# Fitting a nanobody to the helices and strands of VP5

This site on VP5 mixes oily side chains with hydroxyls, amides and exposed backbone. A binder has to cover the nonpolar surface while compensating the polar groups for the water they lose. Here a script made substitutions in a nanobody, each time starting from the best design so far, called the reference. Every structure, and every gain, loss or tie, was a computational estimate rather than a measurement.

The VP5 sequence: MMFNIYAVRDVKVGFQSITIQPNDPVAARSFESTVINSDSVLFTHAEDFSLYRLGTWDSDTGHIIPEEMPVLILEARSCLQGGKKHV

The starting nanobody: QVKLEESGGGLVQAGRSLRLSCAASEHNFDDYDVGWFRQAPGKERESVAVIQPGTDITSYADSVKGRFTISRDNAKKTLYLQMNSLKPEDTAVYYCAAKFPFLPSWSSWGQGTQVTVSS

Co-folded model of the target and the binder:
């Protein structure tokens, strides 16, 4: 099966938290849920973090096709616009 | 935070099978990465099996591949570990755990269930 490869970029550290997800909408929803609900640095320092797609992975062959450049999918700060915050 | 409660541990003879269950308290259980960990006496806690939301991709420790199967029932908010062909070296406290996707730390842990495999 074909999956997408994602990572979270911290502007102060670099790319981290590499993860496989089926597509961009699912990855974005999952990232947004974590930003809003986890009570983590993604919430408290949202301006520093963004979700990127790095490439694709074929789970049948092990083949990885990287993006020419990481593709920005969603900024953590955008997940907090609209007034919802985790208490 | 999701609350996790394991069950199904016990004493079992080598070569036999056991199934662990982990009940979760949250309606958004299917958004978490979930997995089984174990800790034998005098050893560090180790990952046994993990299942990822959305993809249902599983990963296993090399020592359990082909013998253990992780599965998840999102409707019942329950995580399972089917343990076949048990060995004395599988003796440990088994923990179920959950983490938010895209974070490195496992943030929710059950109390653990003892599995003892006798030869």
């Amino acid at each position: 099966m074909m999956f997408n490869i994602y990572a979270v970029r911290d502007v102060k550290v670099g790319f981290q938290s590499i993860t496989i997800q089926p597509n961009d909408p699912v990855a974005a929803r999952s990232f947004e849920s974590t930003v809003i609900n986890s009570d983590s640095v993604l919430f408290t320092h949202a301006e520093d973090f963004s979700l990127y797609r790095l490439g694709t992975w074929d789970s049948d062959t092990g083949h990885i096709i990287p993006e020419e450049m990481p593709v920005l999918i969603l900024e953590a700060r955008s997940c907090l616009q609209g007034g919802k915050k985790h208490v | 935070q999701v609350k996790l409660e394991e069950s199904g541990g016990g004493l079992v003879q080598a070569g036999r099978s056991l199934r662990l269950s982990c009940a979760a308290s949250e309606h958004n259980f299917d958004d978490y990465d979930v997995g089984w960990f174990r800790q034998a006496p005098g050893k560090e806690r180790e990952s046994v099996a993990v299942i990822q939301p959305g993809t249902d991709i599983t990963s296993y420790a090399d020592s359990v591949k082909g013998r253990f199967t992780i599965s998840r029932d999102n409707a019942k908010k329950t995580l399972y570990l089917q343990m076949n062909s048990l060995k004395p070296e599988d003796t440990a406290v088994y923990y179920c755990a959950a983490k938010f996707p895209f974070l490195p730390s496992w943030s929710s842990w059950g109390q653990g269930t003892q599995v003892t495999v006798s030869s």

Numbering runs sequentially along each chain, not by an antibody scheme. At the start, two nanobody loops made the interface. In CDR2, Gln52 hydrogen-bonded to the backbone of VP5's Ile20, while Thr55 and Ile57 lay against the surface around its Phe3. In CDR3, Phe102 reached between a target helix and nearby strands, while Phe100, Pro101 and Leu103 gathered around VP5's Thr34.

## CDR2 and the target's Gln21

The design with valine in place of Pro53 seemed, in the prediction, to bind more strongly than the starting nanobody. Proline had only grazed VP5's Gln21, whereas valine made a backbone hydrogen bond to it. Replacing proline frees a backbone NH and relaxes the loop, which may have allowed this. The binder's Asp31 also gained a hydrogen bond to target Ser33. This design became the reference.

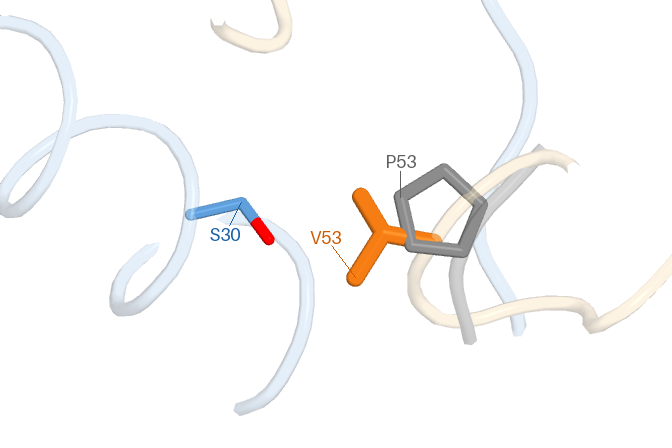
Valine (orange) in place of Pro53 (gray), with VP5's Ser30 in blue. Each close-up shows one of several predicted models, with close polar atoms joined by dashes; only those that persist from model to model count as bonds in the text.

Asparagine in place of Gly54, together with leucine in place of Ile57, raised predicted affinity. Where glycine had offered little contact, Asn54 hydrogen-bonded to VP5's Gln21 and Ser30 and rested against Gln21, Pro22 and Val26. Leu57 kept the contact with target Phe3 and also reached target Trp57. Filling the space at 54 with an amide was a plausible source of the gain, though neither substitution was tested alone. Both were carried forward.

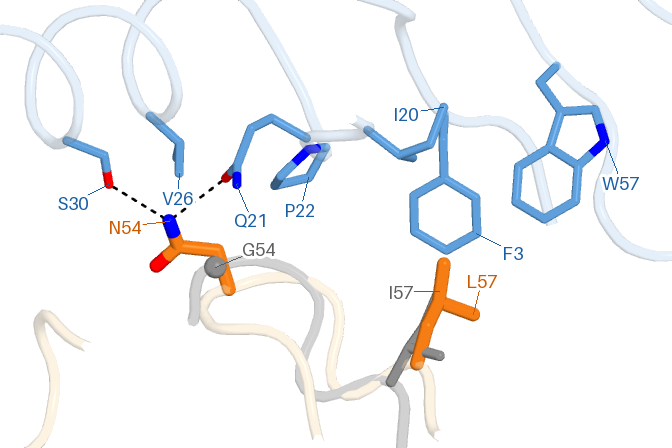
Asparagine in place of Gly54 and leucine in place of Ile57, with VP5's Phe3, Gln21, Ser30 and Trp57.

## The helix face and the Phe3 patch

Introduced into the reference, asparagine in place of Gln52, arginine in place of Phe100 and phenylalanine in place of Trp106 produced a computed gain in binding. The shorter Asn52 kept the bond to VP5's Ile20 backbone but dropped one to Thr19. Arg100 lay along target Thr34 and Asn37, a polar surface that may suit it better than an aromatic ring. Position 106 made no steady contact before or after, and Phe102 gained contact with target Gln21. All three substitutions entered the reference, their separate contributions unknown.

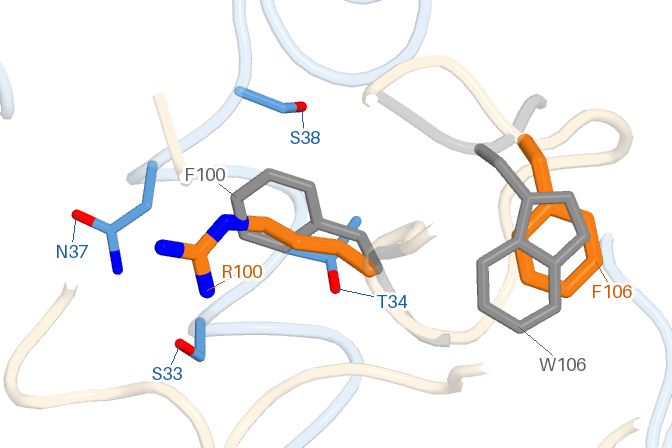
Arginine in place of Phe100 and phenylalanine in place of Trp106, with VP5's Thr34, Asn37 and Ser38.

With asparagine in place of Asp33, isoleucine in place of Leu57 and leucine in place of Arg100, modelled binding was far worse. Binder position 33 had no steady contact either way, Ile57 kept the same partners, and Leu100 added VP5's Ser38. Despite some gains elsewhere, Pro101 lost its backbone bond to target Thr34, and Phe102 lost target Gln21 and Ala27, suggesting that CDR3 had shifted. The reference was kept.

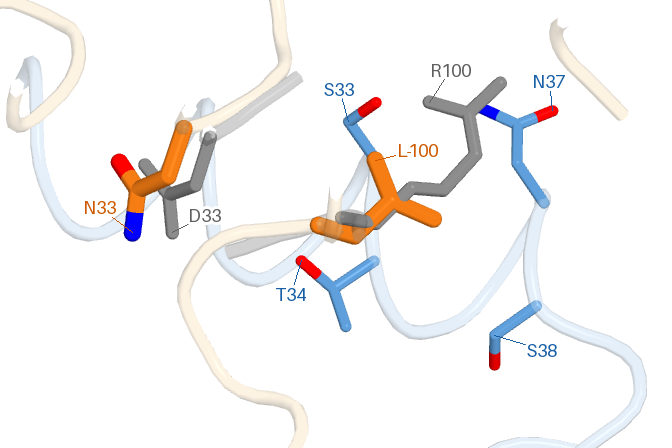
Leucine in place of Arg100 and asparagine in place of Asp33, with VP5's Thr34, Asn37 and Ser38.

The variant with methionine in place of Thr55 appeared to bind far more weakly in the model. Threonine had nestled among VP5's Phe3, Ile20, Gln21 and Pro22. Methionine missed Pro22, and the binder's Asn52 lost its bond to the target backbone. The longer side chain probably fitted poorly enough to disturb its neighbor, so threonine stayed.

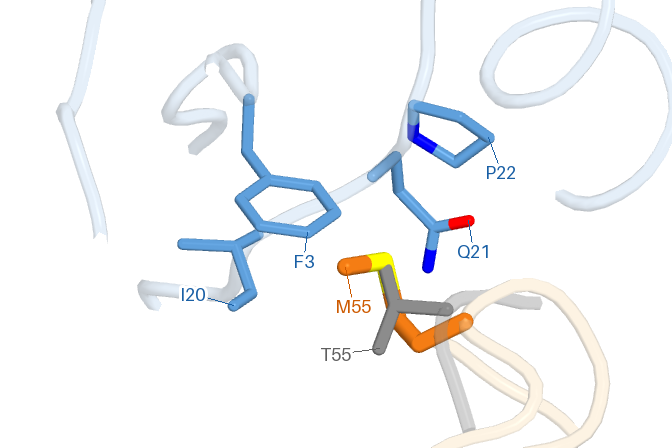
Methionine in place of Thr55, with VP5's Phe3, Ile20, Gln21 and Pro22.

## CDR3 between helix and strands

Tyrosine in place of Thr55, glutamine in place of Phe102 and valine in place of Leu103 sent predicted affinity sharply down. No reliable pose emerged, so only the old contacts offered clues. Phe102 had occupied a largely nonpolar pocket that included VP5's Val8, Ala27, Phe31 and Leu51. Glutamine would be a poor match there, although the other substitutions could also have hurt.

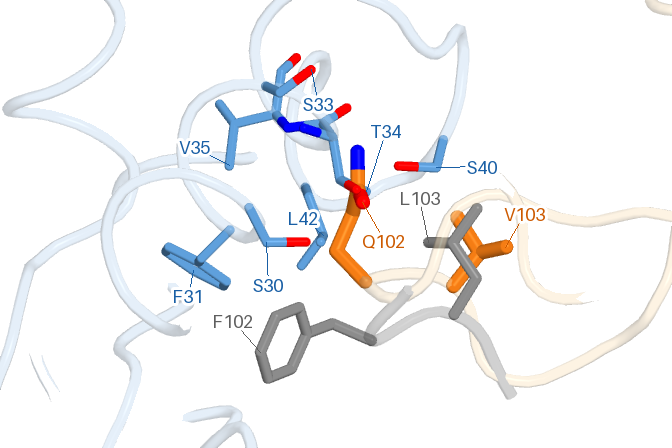
Glutamine in place of Phe102 and valine in place of Leu103, laid onto the reference pose beside VP5's Phe31, Thr34 and Leu42.

Putting aspartate in place of Pro101, valine in place of Phe102 and histidine in place of Pro104 produced a large computed loss. This complex could not be placed with confidence either. Pro104 had only brushed VP5's Ser17, but removing two prolines may have loosened the loop, while valine would fill much less of the pocket than phenylalanine.

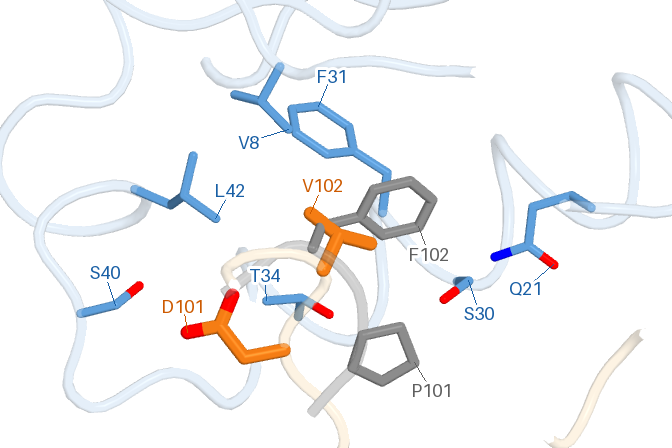
Valine in place of Phe102 and aspartate in place of Pro101, with VP5's Val8, Phe31 and Thr34.

With leucine in place of Arg100 as the only substitution, predicted binding was worse. Leucine touched VP5's Thr34 and Asn37, as arginine had, and added Ser38, while the binder's Leu103 traded target Leu42 for Ser38. Touching more residues was no advantage here, perhaps because an oily side chain was covering polar groups.

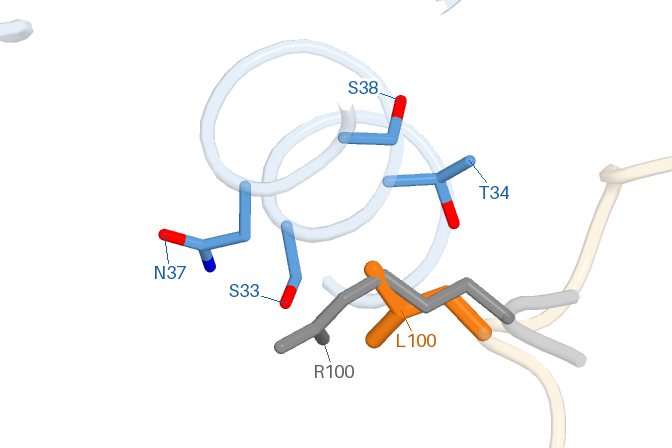
Leucine in place of Arg100, with VP5's Ser33, Thr34, Asn37 and Ser38.

It seemed from the computation that alanine in place of Pro101 weakened binding. The backbone hydrogen bond to VP5's Thr34 survived, but Asn52 lost its bond to target Ile20 and Phe102 slipped away from target Gln21. Proline's value may therefore lie in its ring, which restricts the shape of the loop.

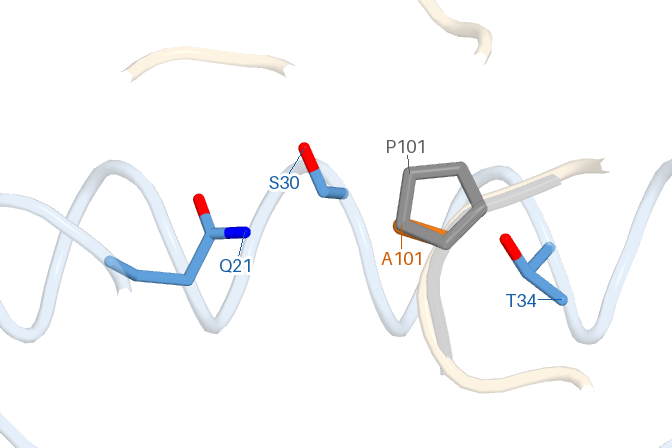
Alanine in place of Pro101, with VP5's Gln21, Ser30 and Thr34.

## The polar rim and the pocket

Restoring glycine in place of Asn54, isoleucine in place of Leu57 and phenylalanine in place of Arg100 lowered predicted affinity steeply. Glycine gave up the hydrogen bonds to VP5's Gln21 and Ser30. Although Ile57 and Phe100 still met the target, the bonds from Asn52 to target Ile20 and from Pro101 to target Thr34 also disappeared, suggesting that both loops sat less well.

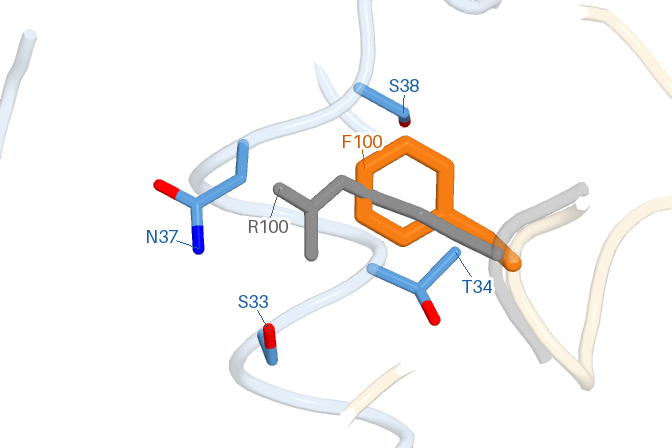
Phenylalanine in place of Arg100, with VP5's Thr34, Asn37 and Ser38.

Introduced together, serine in place of Asn52, leucine in place of Thr55 and leucine in place of Phe102 caused a large loss in modelled binding. There was no trustworthy pose to explain it. Serine might fall short of VP5's Ile20 backbone, and leucine might be too bulky at 55 yet too small at 102.

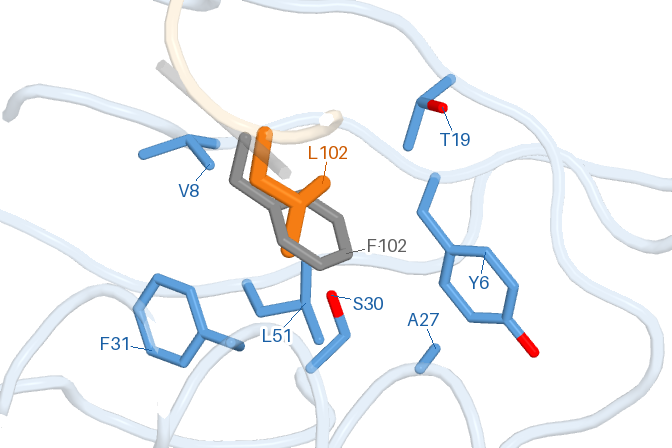
Leucine in place of Phe102, with VP5's Val8, Phe31 and Leu51.

With lysine in place of Arg100, predicted binding was essentially unchanged. Lysine kept contact with VP5's Thr34, gave up Asn37 and hydrogen-bonded to Ser33. Set beside the leucine result, this suggested that a long, positively charged side chain mattered more than its exact partners. Arginine remained in the reference.

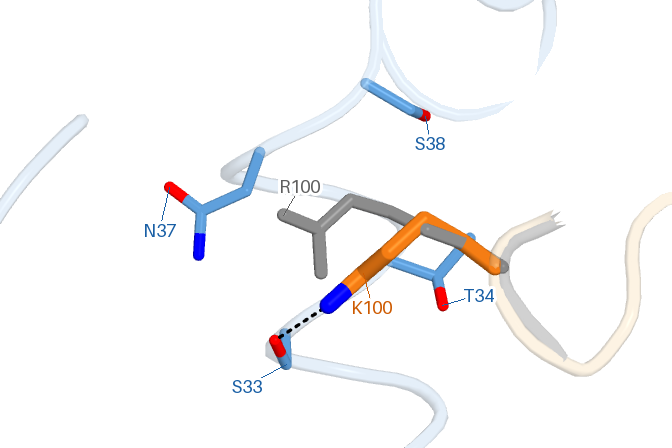
Lysine in place of Arg100, with VP5's Ser33, Thr34 and Asn37.

The design with phenylalanine in place of Asn52 and threonine in place of Asn54 appeared to bind less strongly in the prediction. Phe52, whose side chain cannot supply asparagine's hydrogen bond, found no steady contact. Thr54 still bonded to VP5's Gln21 but lost Ser30 and Pro22, apparently an incomplete stand-in for the amide.

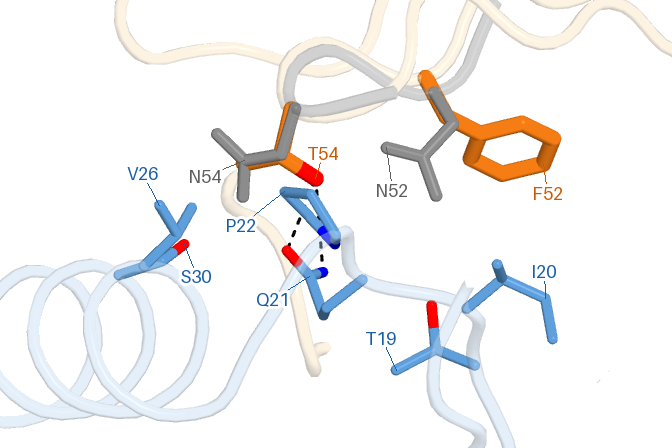
Threonine in place of Asn54 and phenylalanine in place of Asn52, with VP5's Ile20, Gln21 and Ser30.

For histidine in place of Asn54, leucine in place of Phe102 and isoleucine in place of Pro104, computed affinity fell a long way. The pose was too uncertain to read new contacts. A hydrogen-bonding amide, the pocket's aromatic ring and a loop proline had all gone at once, so none could take the blame alone.

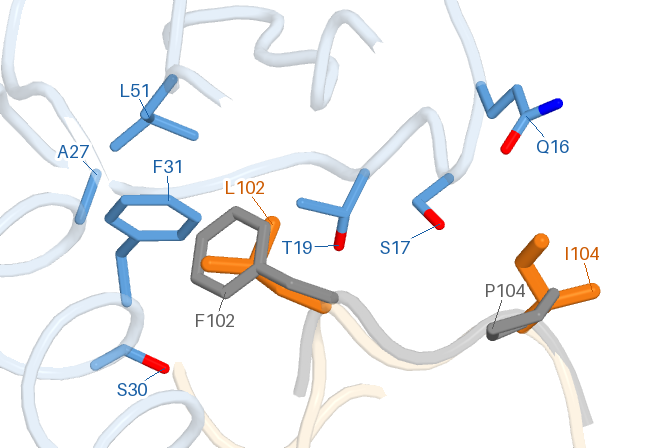
Leucine in place of Phe102 and isoleucine in place of Pro104, with VP5's Ser17, Phe31 and Leu51.

Added to the reference, tyrosine in place of Asn54 and serine in place of Pro101 produced a large predicted loss. Tyrosine lay against VP5's Gln21, Pro22, Val26 and Ser30 but made neither of asparagine's hydrogen bonds. Ser101 kept the backbone bond to target Thr34, while Asn52 lost its bond to target Ile20. Missing polar contacts and a looser CDR3 could both have contributed.

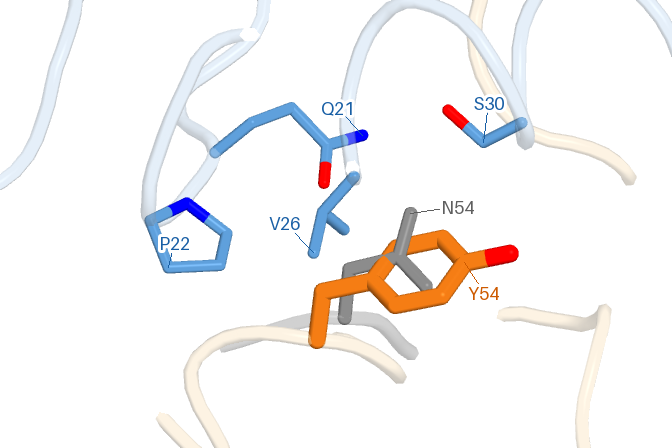
Tyrosine in place of Asn54, with VP5's Gln21, Pro22, Val26 and Ser30.

## The surface around VP5's Leu42

With isoleucine in place of Asn52 and asparagine in place of Leu103, modelled binding was much worse. Ile52 lost the bond to VP5's Ile20, while Asn103 merely skimmed target Thr34 and Ser40 and no longer reached Leu42. Packing around target Gln21 also thinned, although Val53 regained its backbone bond there. Each substitution seemed mismatched, one putting grease at a hydrogen-bonding position and the other an amide at a hydrophobic contact.

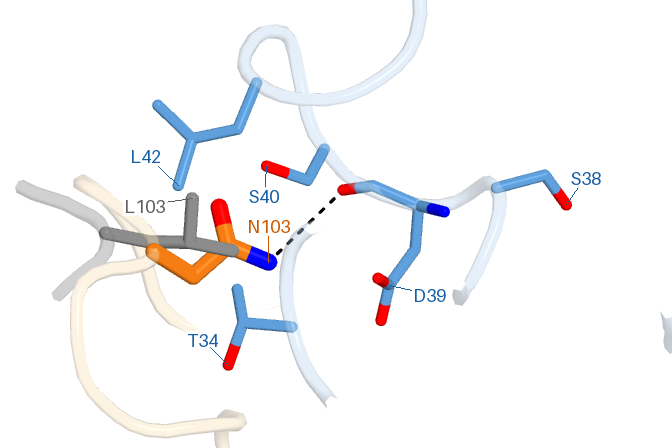
Asparagine in place of Leu103, with VP5's Thr34, Ser40 and Leu42.

The variant with leucine in place of Phe102 and arginine in place of Leu103 was predicted to bind far less strongly. It gave no dependable pose. An underfilled pocket and a charge beside VP5's Leu42 were both plausible causes.

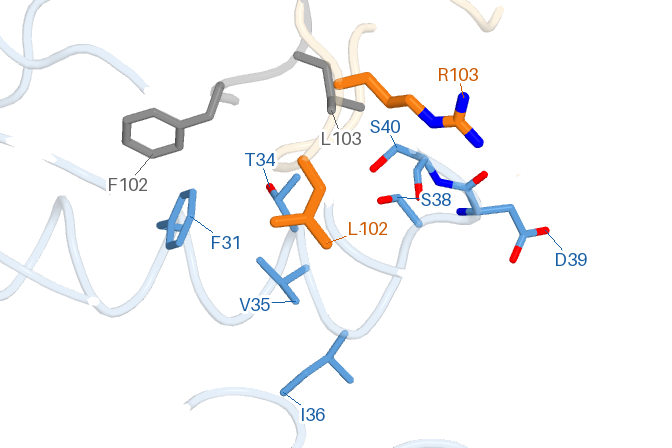
Leucine in place of Phe102 and arginine in place of Leu103, laid onto the reference pose beside VP5's Phe31, Thr34 and Ser40.

Histidine in place of Leu57 and proline in place of Leu103 brought computed affinity down sharply. His57 retained VP5's Phe3 and Trp57 and added Ile20. Pro103 kept only target Thr34, and neighboring Pro101 lost its backbone bond to that residue. The contacts pointed toward a distorted CDR3, without excluding a cost from histidine.

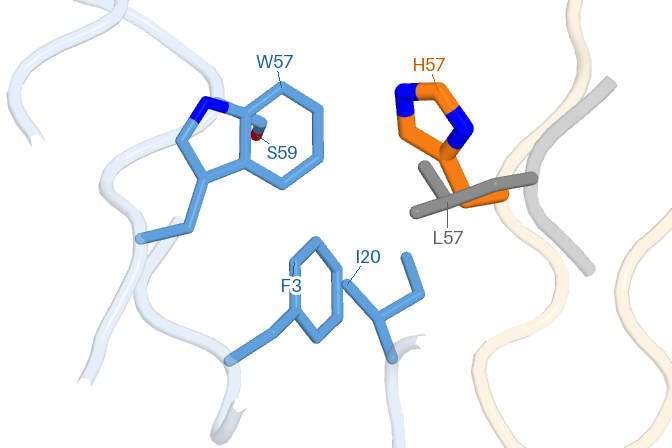
Histidine in place of Leu57, with VP5's Phe3, Ile20 and Trp57.

## The whole interface

The best design overall was the reference carrying Asn52, Val53, Asn54, Leu57, Arg100 and Phe106. It was predicted to bind far better than the starting nanobody, with a confidently modelled interface.

Its sequence: QVKLEESGGGLVQAGRSLRLSCAASEHNFDDYDVGWFRQAPGKERESVAVINVNTDLTSYADSVKGRFTISRDNAKKTLYLQMNSLKPEDTAVYYCAAKRPFLPSFSSWGQGTQVTVSS

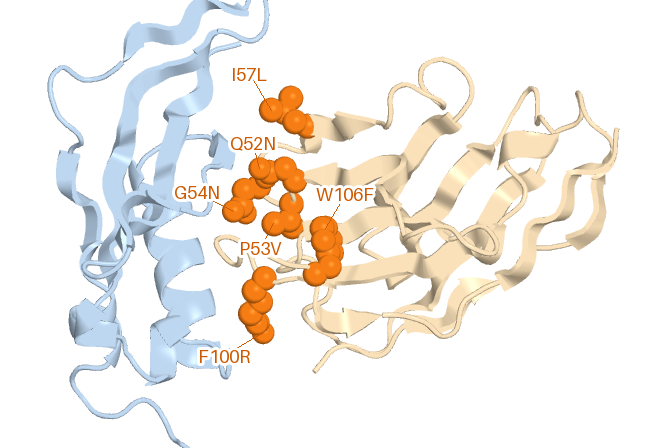
The final complex, with VP5 pale blue, the nanobody pale orange and the side chains that differ from the start as orange spheres.

In CDR2, the predictions favored compact side chains: asparagine at 52 for the target's Ile20 backbone, valine over proline at 53, asparagine at 54 bridging target Gln21 and Ser30, and threonine at 55. Leucine at 57 covered the target's Phe3 and Trp57, though its own benefit was never isolated.

In CDR3, they favored arginine or lysine at 100 along the polar helix face, proline at 101, phenylalanine at 102 in the pocket, and leucine at 103 against target Leu42. Every design that replaced Phe102 lacked a reliable pose, although each carried other substitutions too. The choices to avoid, by these predictions, were extra bulk at 55, an oily residue at 100, loss of the amides at 52 and 54, and changes to the Pro101, Phe102 and Leu103 core.